# Designing a minibinder for an anti-sigma factor antagonist

The target is an anti-sigma factor antagonist from Actinomycetota.

Target sequence: MDPFDSGIPRPELHIERDGAAGGVTRLAVAGEVDMTTGEQFERTLIGTLDEPGVTRLLLDMAPLRFIDSNGVAVLVKARRTADEHGIAFGLVNARGVVRSVLEMLGVYEMLAAERGR

Starting binder: PSPEERAEREEAVTHLVRLARSHYDHNRAQGIIPPSADEEEALREIARKFAIPMGIKGPLRDSIVDSTMERLRQQ

Predicted complex (target, then binder):
């Protein structure tokens, strides 16, 4: 790439499987979800929900720095897909602008797993 | 204003630019915002709405939203 572009950041998304035991899969979601990374986000979540033996998918949002309407649409689709599969789906540790966006778009309570749901 | 306050303001403006553009484009693609809608008015309303849960209120919110709109006009 052009070396004089010097430090203009581009969105990146990294998702690591942070645990899998007894049908519970935990994914650590790091970086940013927007139009550029939304397809990767969707493929990972839907692909995980399609794995045999998954009964719960939990997203750890602590390392996520940004999410927009594209990313929220993916979360809503994943929740709907999980419901169709009989899989419990939720997220924990949303904070900062990520939490603000989830609250503004009216999906935080539906997706948050903090109350033992 | 302190360097920390200026950085926080710039971060807020940057987030609002990204959020407003994304939300507007998403809702246009889904037919929620019609093609006849005034884009600038819609973007401003969206930015004002996102500023609320970010804890931005009063005259500071108006100032940050104005800066957000200036950045959006440059796109």
């Amino acid at each position: 790439m052009d070396p004089f572009d010097s430090g203009i950041p581009r969105p990146e998304l990294h998702i690591e499987r942070d645990g899998a035991a007894g049908g519970v899969t935990r994914l650590a979601v790091a970086g940013e979800v927007d139009m550029t990374t939304g397809e990767q986000f969707e493929r990972t979540l839907i692909g995980t929900l399609d794995e045999p033996g998954v009964t719960r998918l939990l997203l750890d949002m602590a390392p996520l720095r940004f999410i927009d309407s594209n990313g929220v649409a993916v979360l809503v689709k994943a929740r709907r897909t999980a419901d169709e599969h009989g899989i419990a789906f939720g997220l924990v540790n949303a904070r900062g602008v990520v939490r603000s966006v989830l609250e503004m778009l009216g999906v935080y309570e539906m997706l948050a797993a903090e109350r033992g749901r | 204003p302190s360097p920390e306050e200026r950085a926080e303001r710039e971060e807020a403006v940057t987030h609002l630019v990204r959020l407003a553009r994304s939300h507007y484009d998403h809702n246009r693609a889904q037919g929620i915002i019609p093609p006849s809608a005034d884009e600038e008015e819609a973007l401003r309303e969206i930015a004002r709405k996102f500023a609320i849960p970010m804890g931005i209120k009063g005259p500071l919110r108006d100032s940050i939203v104005d800066s957000t709109m200036e950045r959006l006009r440059q796109q």

All structures and binding changes here are computational predictions, and none has been confirmed by measurement.

## The contacts with target Met104 and Val97

The first variant makes the replacement Lys49→Arg in the binder's second helix, where lysine rests against target Met104. With Lys49→Arg, predicted binding weakens sharply. Arginine keeps both the positive charge and the Met104 contact, so the contacts do not explain the loss. The starting design remains the running best.

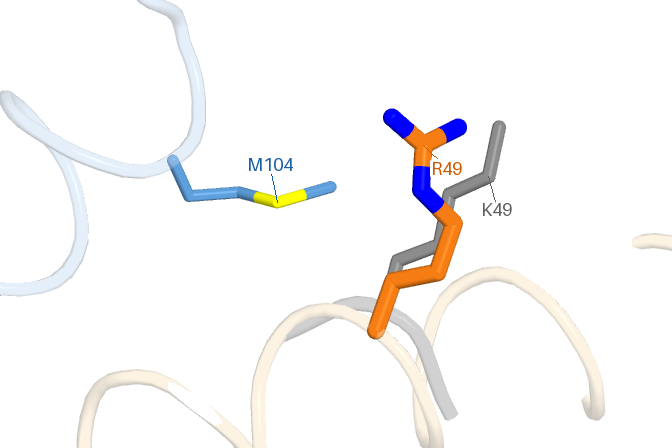
Lys49→Arg beside target Met104, with the old side chain in gray, the new one in orange and the target in blue. Dashes in these pictures mark polar contacts in a single prediction; the description keeps to bonds found in a majority of the models.

His15→Asp changes a residue in the binder's first helix that leans on target Val97. Here is the call for His15→Asp: predicted binding is down. Aspartate leaves Val97 and forms a salt bridge with target Arg65, while binder Ser22 gains a hydrogen bond to the backbone of target Ser69. These polar gains apparently do not repay the lost packing, and His15 stays.

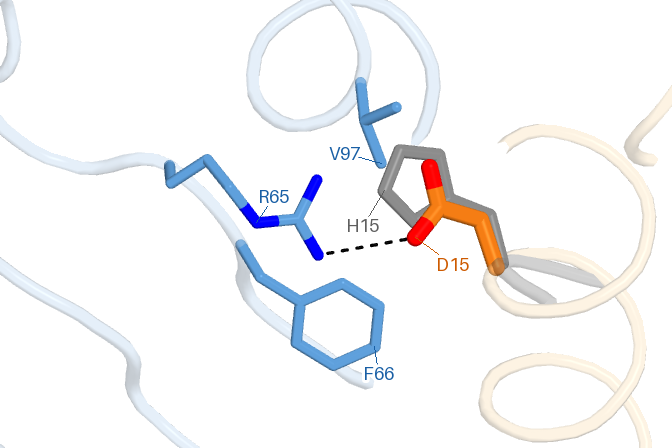
His15→Asp with target Arg65, Phe66 and Val97.

## The middle of the first helix

Ser22→Asp replaces a small binder residue that sits against target Asp68 and hydrogen-bonds to both Asp68 and Asn70. Carrying Ser22→Asp, the binder is predicted to be greatly impaired relative to the running best. No reliable bound arrangement emerges, so the new contacts are unknown. A likely cause is that the replacement removes a hydrogen-bond donor and puts a negative charge beside Asp68.

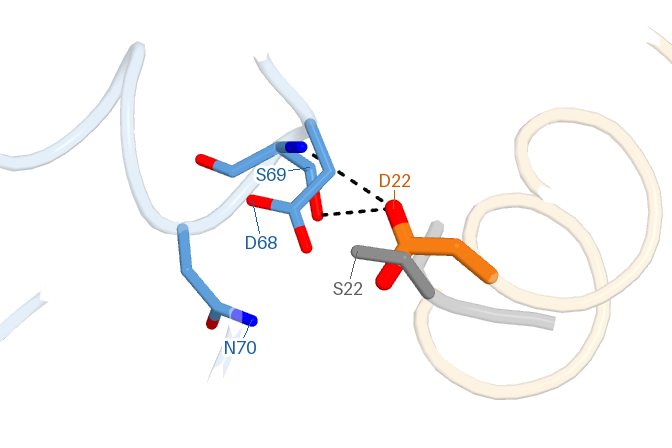
Ser22→Asp with target Asp68, Ser69 and Asn70.

Leu19→Tyr alters the binder leucine nestled among target Phe66, Asp68 and Val101. With Leu19→Tyr, modelled binding falls steeply. The variant cannot be placed on the target with confidence. The space may be closely fitted to leucine, leaving little room for a rigid aromatic ring.

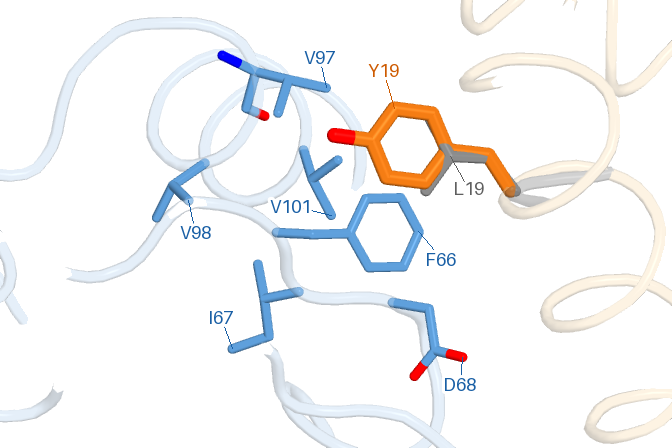
Leu19→Tyr laid onto the earlier design's pose, with target Phe66, Ile67, Asp68, Val97, Val98 and Val101.

Ser22→Ala removes the binder hydroxyl that bonds to target Asp68 and Asn70. The computed call for Ser22→Ala is that binding is far down. Alanine still touches Asp68, but both hydrogen bonds are gone. Since alanine is small and suits a helix well, the missing bonds are the most plausible cause.

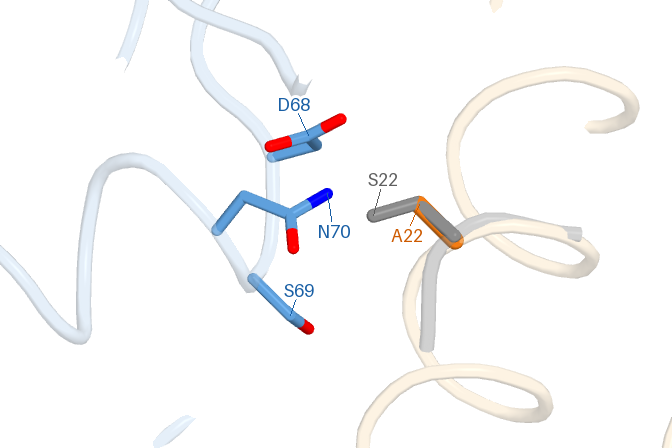
Ser22→Ala with target Asp68, Ser69 and Asn70.

Ser22→Thr keeps a hydroxyl at the binder position facing target Asp68 and Asn70, and adds a methyl group. Carrying Ser22→Thr, the binder is expected to bind much more weakly than the running best. Its position on the target becomes uncertain. A hydroxyl alone is evidently insufficient, perhaps because threonine's branch crowds the site or turns the hydroxyl away from its partners.

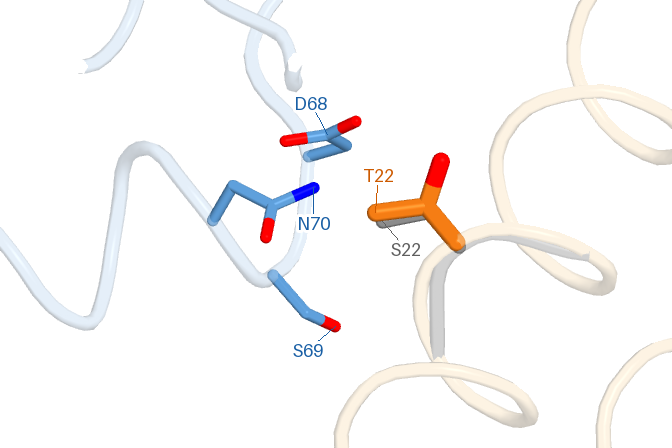
Ser22→Thr laid onto the earlier design's pose, with target Asp68, Ser69 and Asn70.

His23→Asp changes the neighboring binder residue, which hydrogen-bonds to target Ser69. With His23→Asp, predicted binding holds about steady. Aspartate also bonds to Ser69, suggesting that this polar link matters more than the histidine ring. With no clear gain, the running best keeps His23.

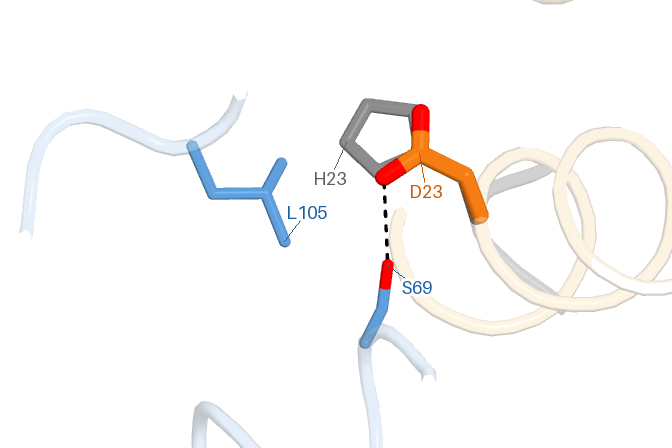
His23→Asp with target Ser69 and Leu105.

His23→Met puts a nonpolar side chain in place of that same partner of target Ser69. Here is the prediction for His23→Met: binding is down sharply. Methionine gives up the hydrogen bond and settles against target Leu105, which binder Phe50 no longer touches. Binder Ser22 picks up hydrogen bonds to Ser69, but these seem not to offset the lost bond at position 23 and the disturbed Phe50 packing.

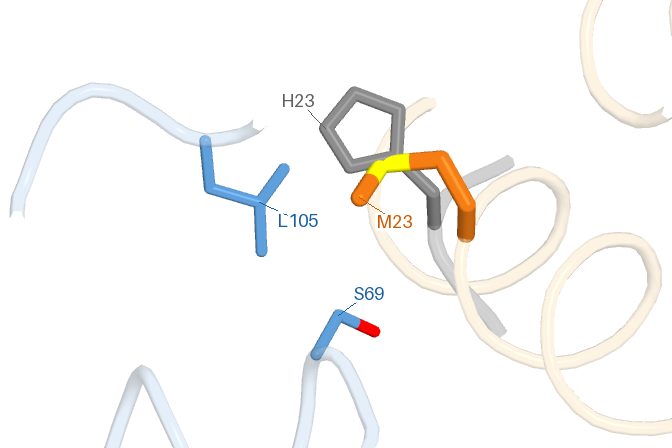
His23→Met with target Ser69 and Leu105.

Leu19→Met exchanges the binder's branched side chain among target Phe66, Asp68 and Val101 for an unbranched one of similar volume. Carrying Leu19→Met, the binder is heavily impaired in predicted binding against the running best. The model finds no convincing way to seat it. Methionine is also hydrophobic, so the site probably depends on leucine's shape as well as its nonpolar character.

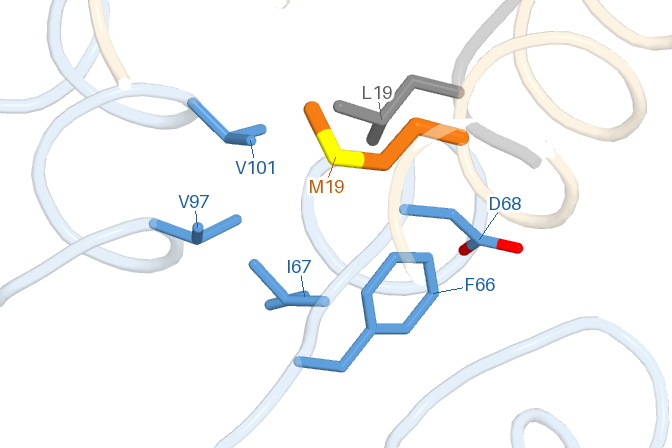
Leu19→Met with target Phe66, Ile67, Asp68, Val97 and Val101.

Leu19→Glu introduces an acid where the binder's leucine meets target Phe66, Asp68 and Val101. With Leu19→Glu, computed binding drops a long way. Again there is no trustworthy complex to inspect. Besides losing leucine's fit, the original arrangement would put a carboxylate against nonpolar groups and near the like charge of Asp68.

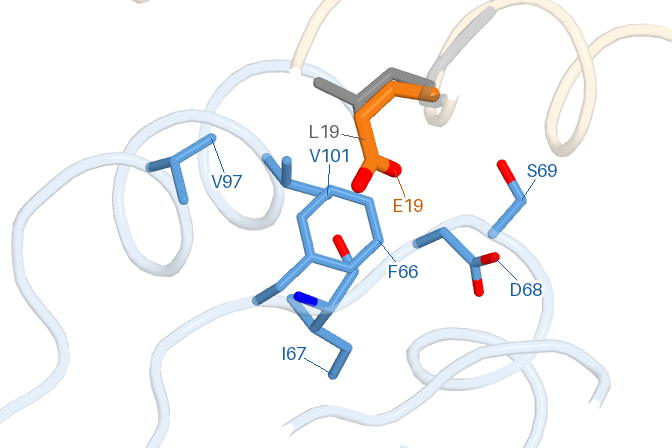
Leu19→Glu laid onto the earlier design's pose, with target Phe66, Ile67, Asp68, Ser69, Val97 and Val101.

## Around target Met104, Ser69 and Phe66

Lys49→Glu reverses the charge of the binder residue lying against target Met104. Here is the call for Lys49→Glu: predicted binding is up, and this variant becomes the running best. Glutamate keeps the Met104 contact and gains no new partner. Lysine, arginine and glutamate all touch this methionine, so the differences may arise from longer-range electrostatics or effects within the binder, which the contacts cannot resolve.

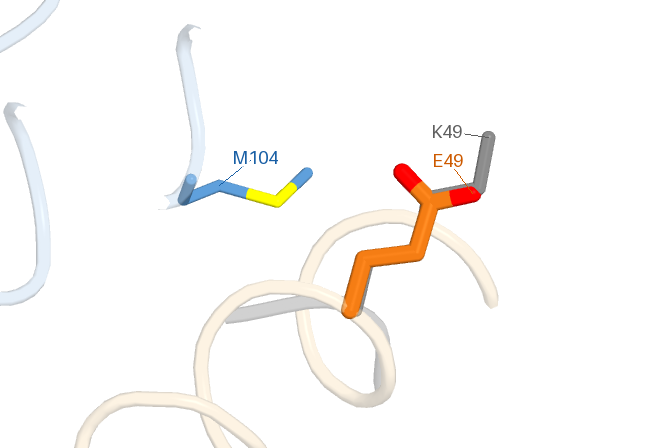
Lys49→Glu beside target Met104.

His26→Met, made on the Glu49 design, replaces a histidine in the binder's first helix that touches target Ser69. Carrying His26→Met, the binder is improved in predicted binding over the running best, and the replacement is kept. Methionine holds on to Ser69 and also reaches target Asn70. Its flexible, nonpolar chain probably lies along the start of this target helix more snugly than the polar ring does.

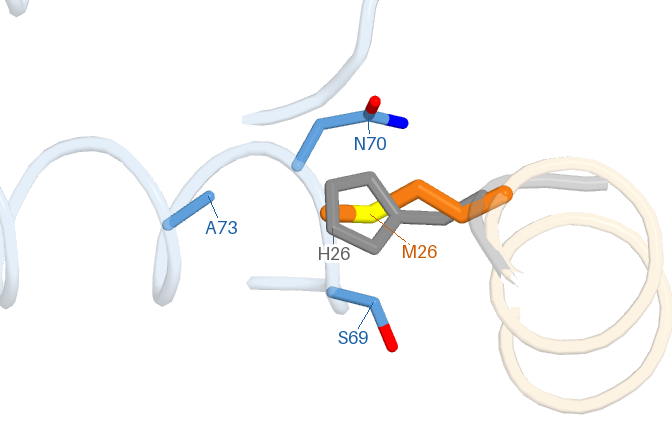
His26→Met with target Ser69, Asn70 and Ala73.

Leu19→Asp, on the design with Met26 and Glu49, shortens and charges the binder side chain that contacts target Phe66, Asp68 and Val101. With Leu19→Asp, modelled binding weakens greatly. As with the other replacements here, no dependable bound structure results. Aspartate branches like leucine but is smaller and costly to strip of water, so the site likely needs shape and hydrophobicity together.

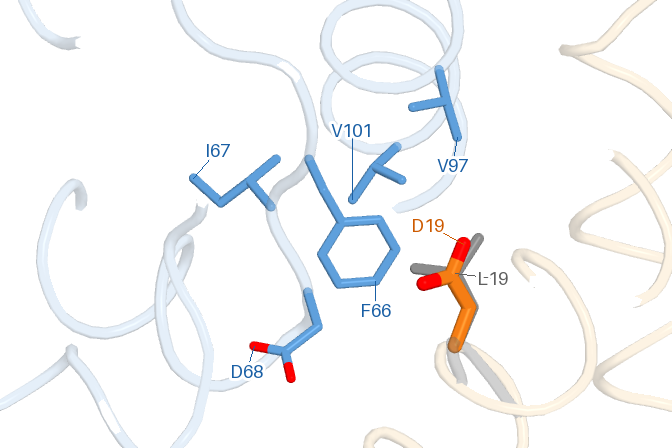
Leu19→Asp laid onto the earlier design's pose, with target Phe66, Ile67, Asp68, Val97 and Val101.

Met26→Leu changes the binder methionine that lies across target Ser69 and Asn70. The computed call for Met26→Leu is that binding is essentially flat, so Met26 stays. Leucine touches only Ser69, as histidine does, yet fares about as well as methionine. The advantage over histidine may therefore owe more to nonpolar character or helix stability than to reaching Asn70.

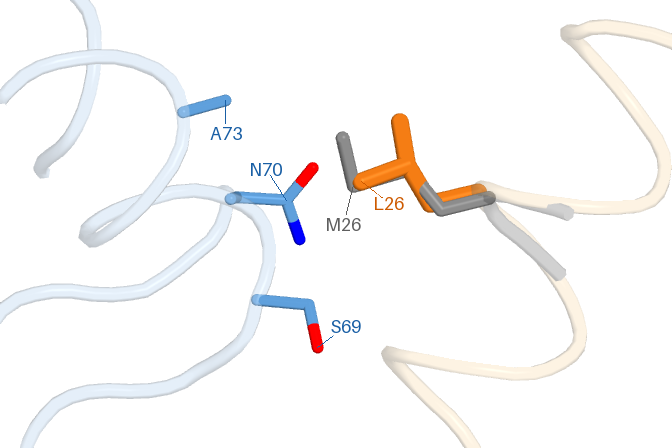
Met26→Leu with target Ser69, Asn70 and Ala73.

## The contacts with target Ser100, Glu32 and Asp34

Pro53→Ala replaces a proline in the binder's second helix. In the running best, it touches target Ser100 and Met104, and its backbone hydrogen-bonds to Ser100. Carrying Pro53→Ala, the binder is predicted to bind better, and it becomes the new running best. Alanine keeps the backbone bond and the Met104 contact but no longer packs against Ser100, while binder Met54 now meets target Val97. Removing the rigid proline ring may let the helix relax and bring Met54 onto that nonpolar surface.

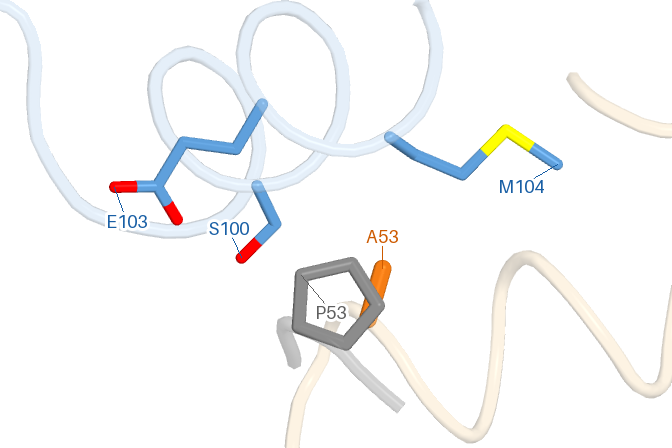
Pro53→Ala with target Ser100, Glu103 and Met104.

Arg18→Glu reverses a charge in the binder's first helix, where arginine forms salt bridges with target Glu32 and Asp34 and lies against Phe66. With Arg18→Glu, predicted binding weakens severely, and Arg18 is retained. Glutamate touches target Asp34, Phe66 and Asp68 and hydrogen-bonds to the backbone of Met35, but the salt bridges vanish and its charge sits close to that of Asp68.

The effect spreads along the binder's helix. His15 leaves target Val97, and Ser22 loses its bonds to Asp68 and Asn70 while gaining one to the Ser69 backbone. Repulsion from this acidic patch probably shifts the helix.

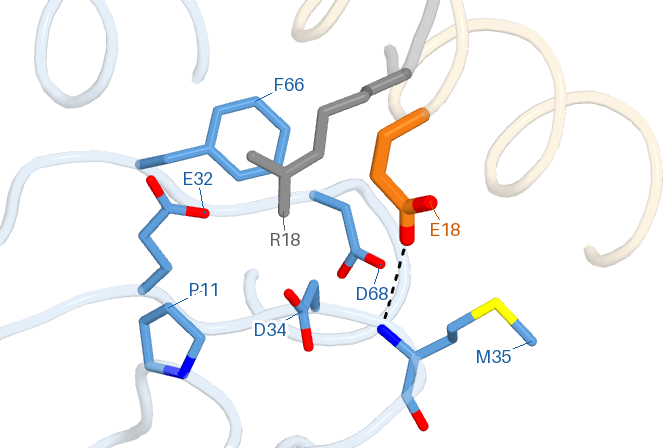
Arg18→Glu with target Pro11, Glu32, Asp34, Met35, Phe66 and Asp68.

## The resulting design

The best design overall carries His26→Met/Lys49→Glu/Pro53→Ala, each adopted in a separate step. It is predicted to bind far better than the starting binder, and its interface is modelled with confidence. In this complex, binder Met26 also reaches target Ala73, and binder His15 touches target Phe66 as well as Val97.

Final binder: PSPEERAEREEAVTHLVRLARSHYDMNRAQGIIPPSADEEEALREIAREFAIAMGIKGPLRDSIVDSTMERLRQQ

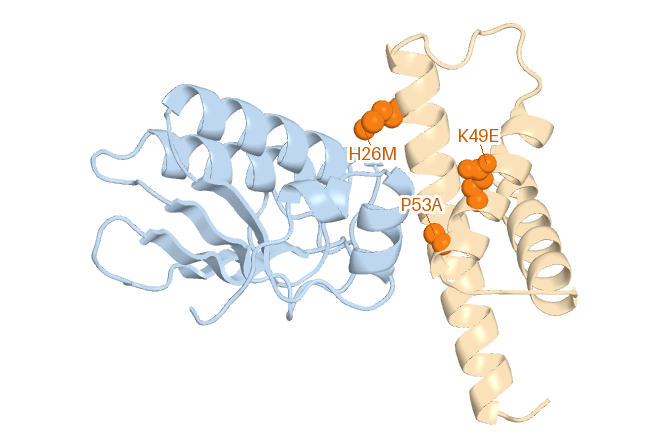
The whole final complex, with the target in pale blue, the binder in pale orange and the side chains that differ from the start as orange spheres.

## What this target wants from a binder

The predictions favor keeping a closely fitted core on the binder's first helix. Arg18 supplies positive charge to target Glu32 and Asp34. Leu19 provides a branched, nonpolar fit against target Phe66 and Val101, and Ser22 offers a small, unbranched hydrogen-bond donor to target Asp68 and Asn70. Beside this core, they favor histidine over aspartate at binder position 15, next to target Val97, and a hydrogen-bonding partner for target Ser69 at position 23, either histidine or aspartate. Position 26 does well with nonpolar methionine or leucine.

On the binder's second helix, the predictions favor glutamate at 49, for reasons the contacts leave open, and alanine over proline at 53. Binder Phe50 and Met54 cover the target's nonpolar Val97, Val101, Met104 and Leu105, although neither position is itself varied.

The predictions argue against acids at binder positions 18, 19 and 22, all close to target Asp68, and against methionine at 23 or arginine at 49. Even seemingly mild replacements in the core, such as methionine for Leu19 or threonine for Ser22, are expected to cost a great deal of binding.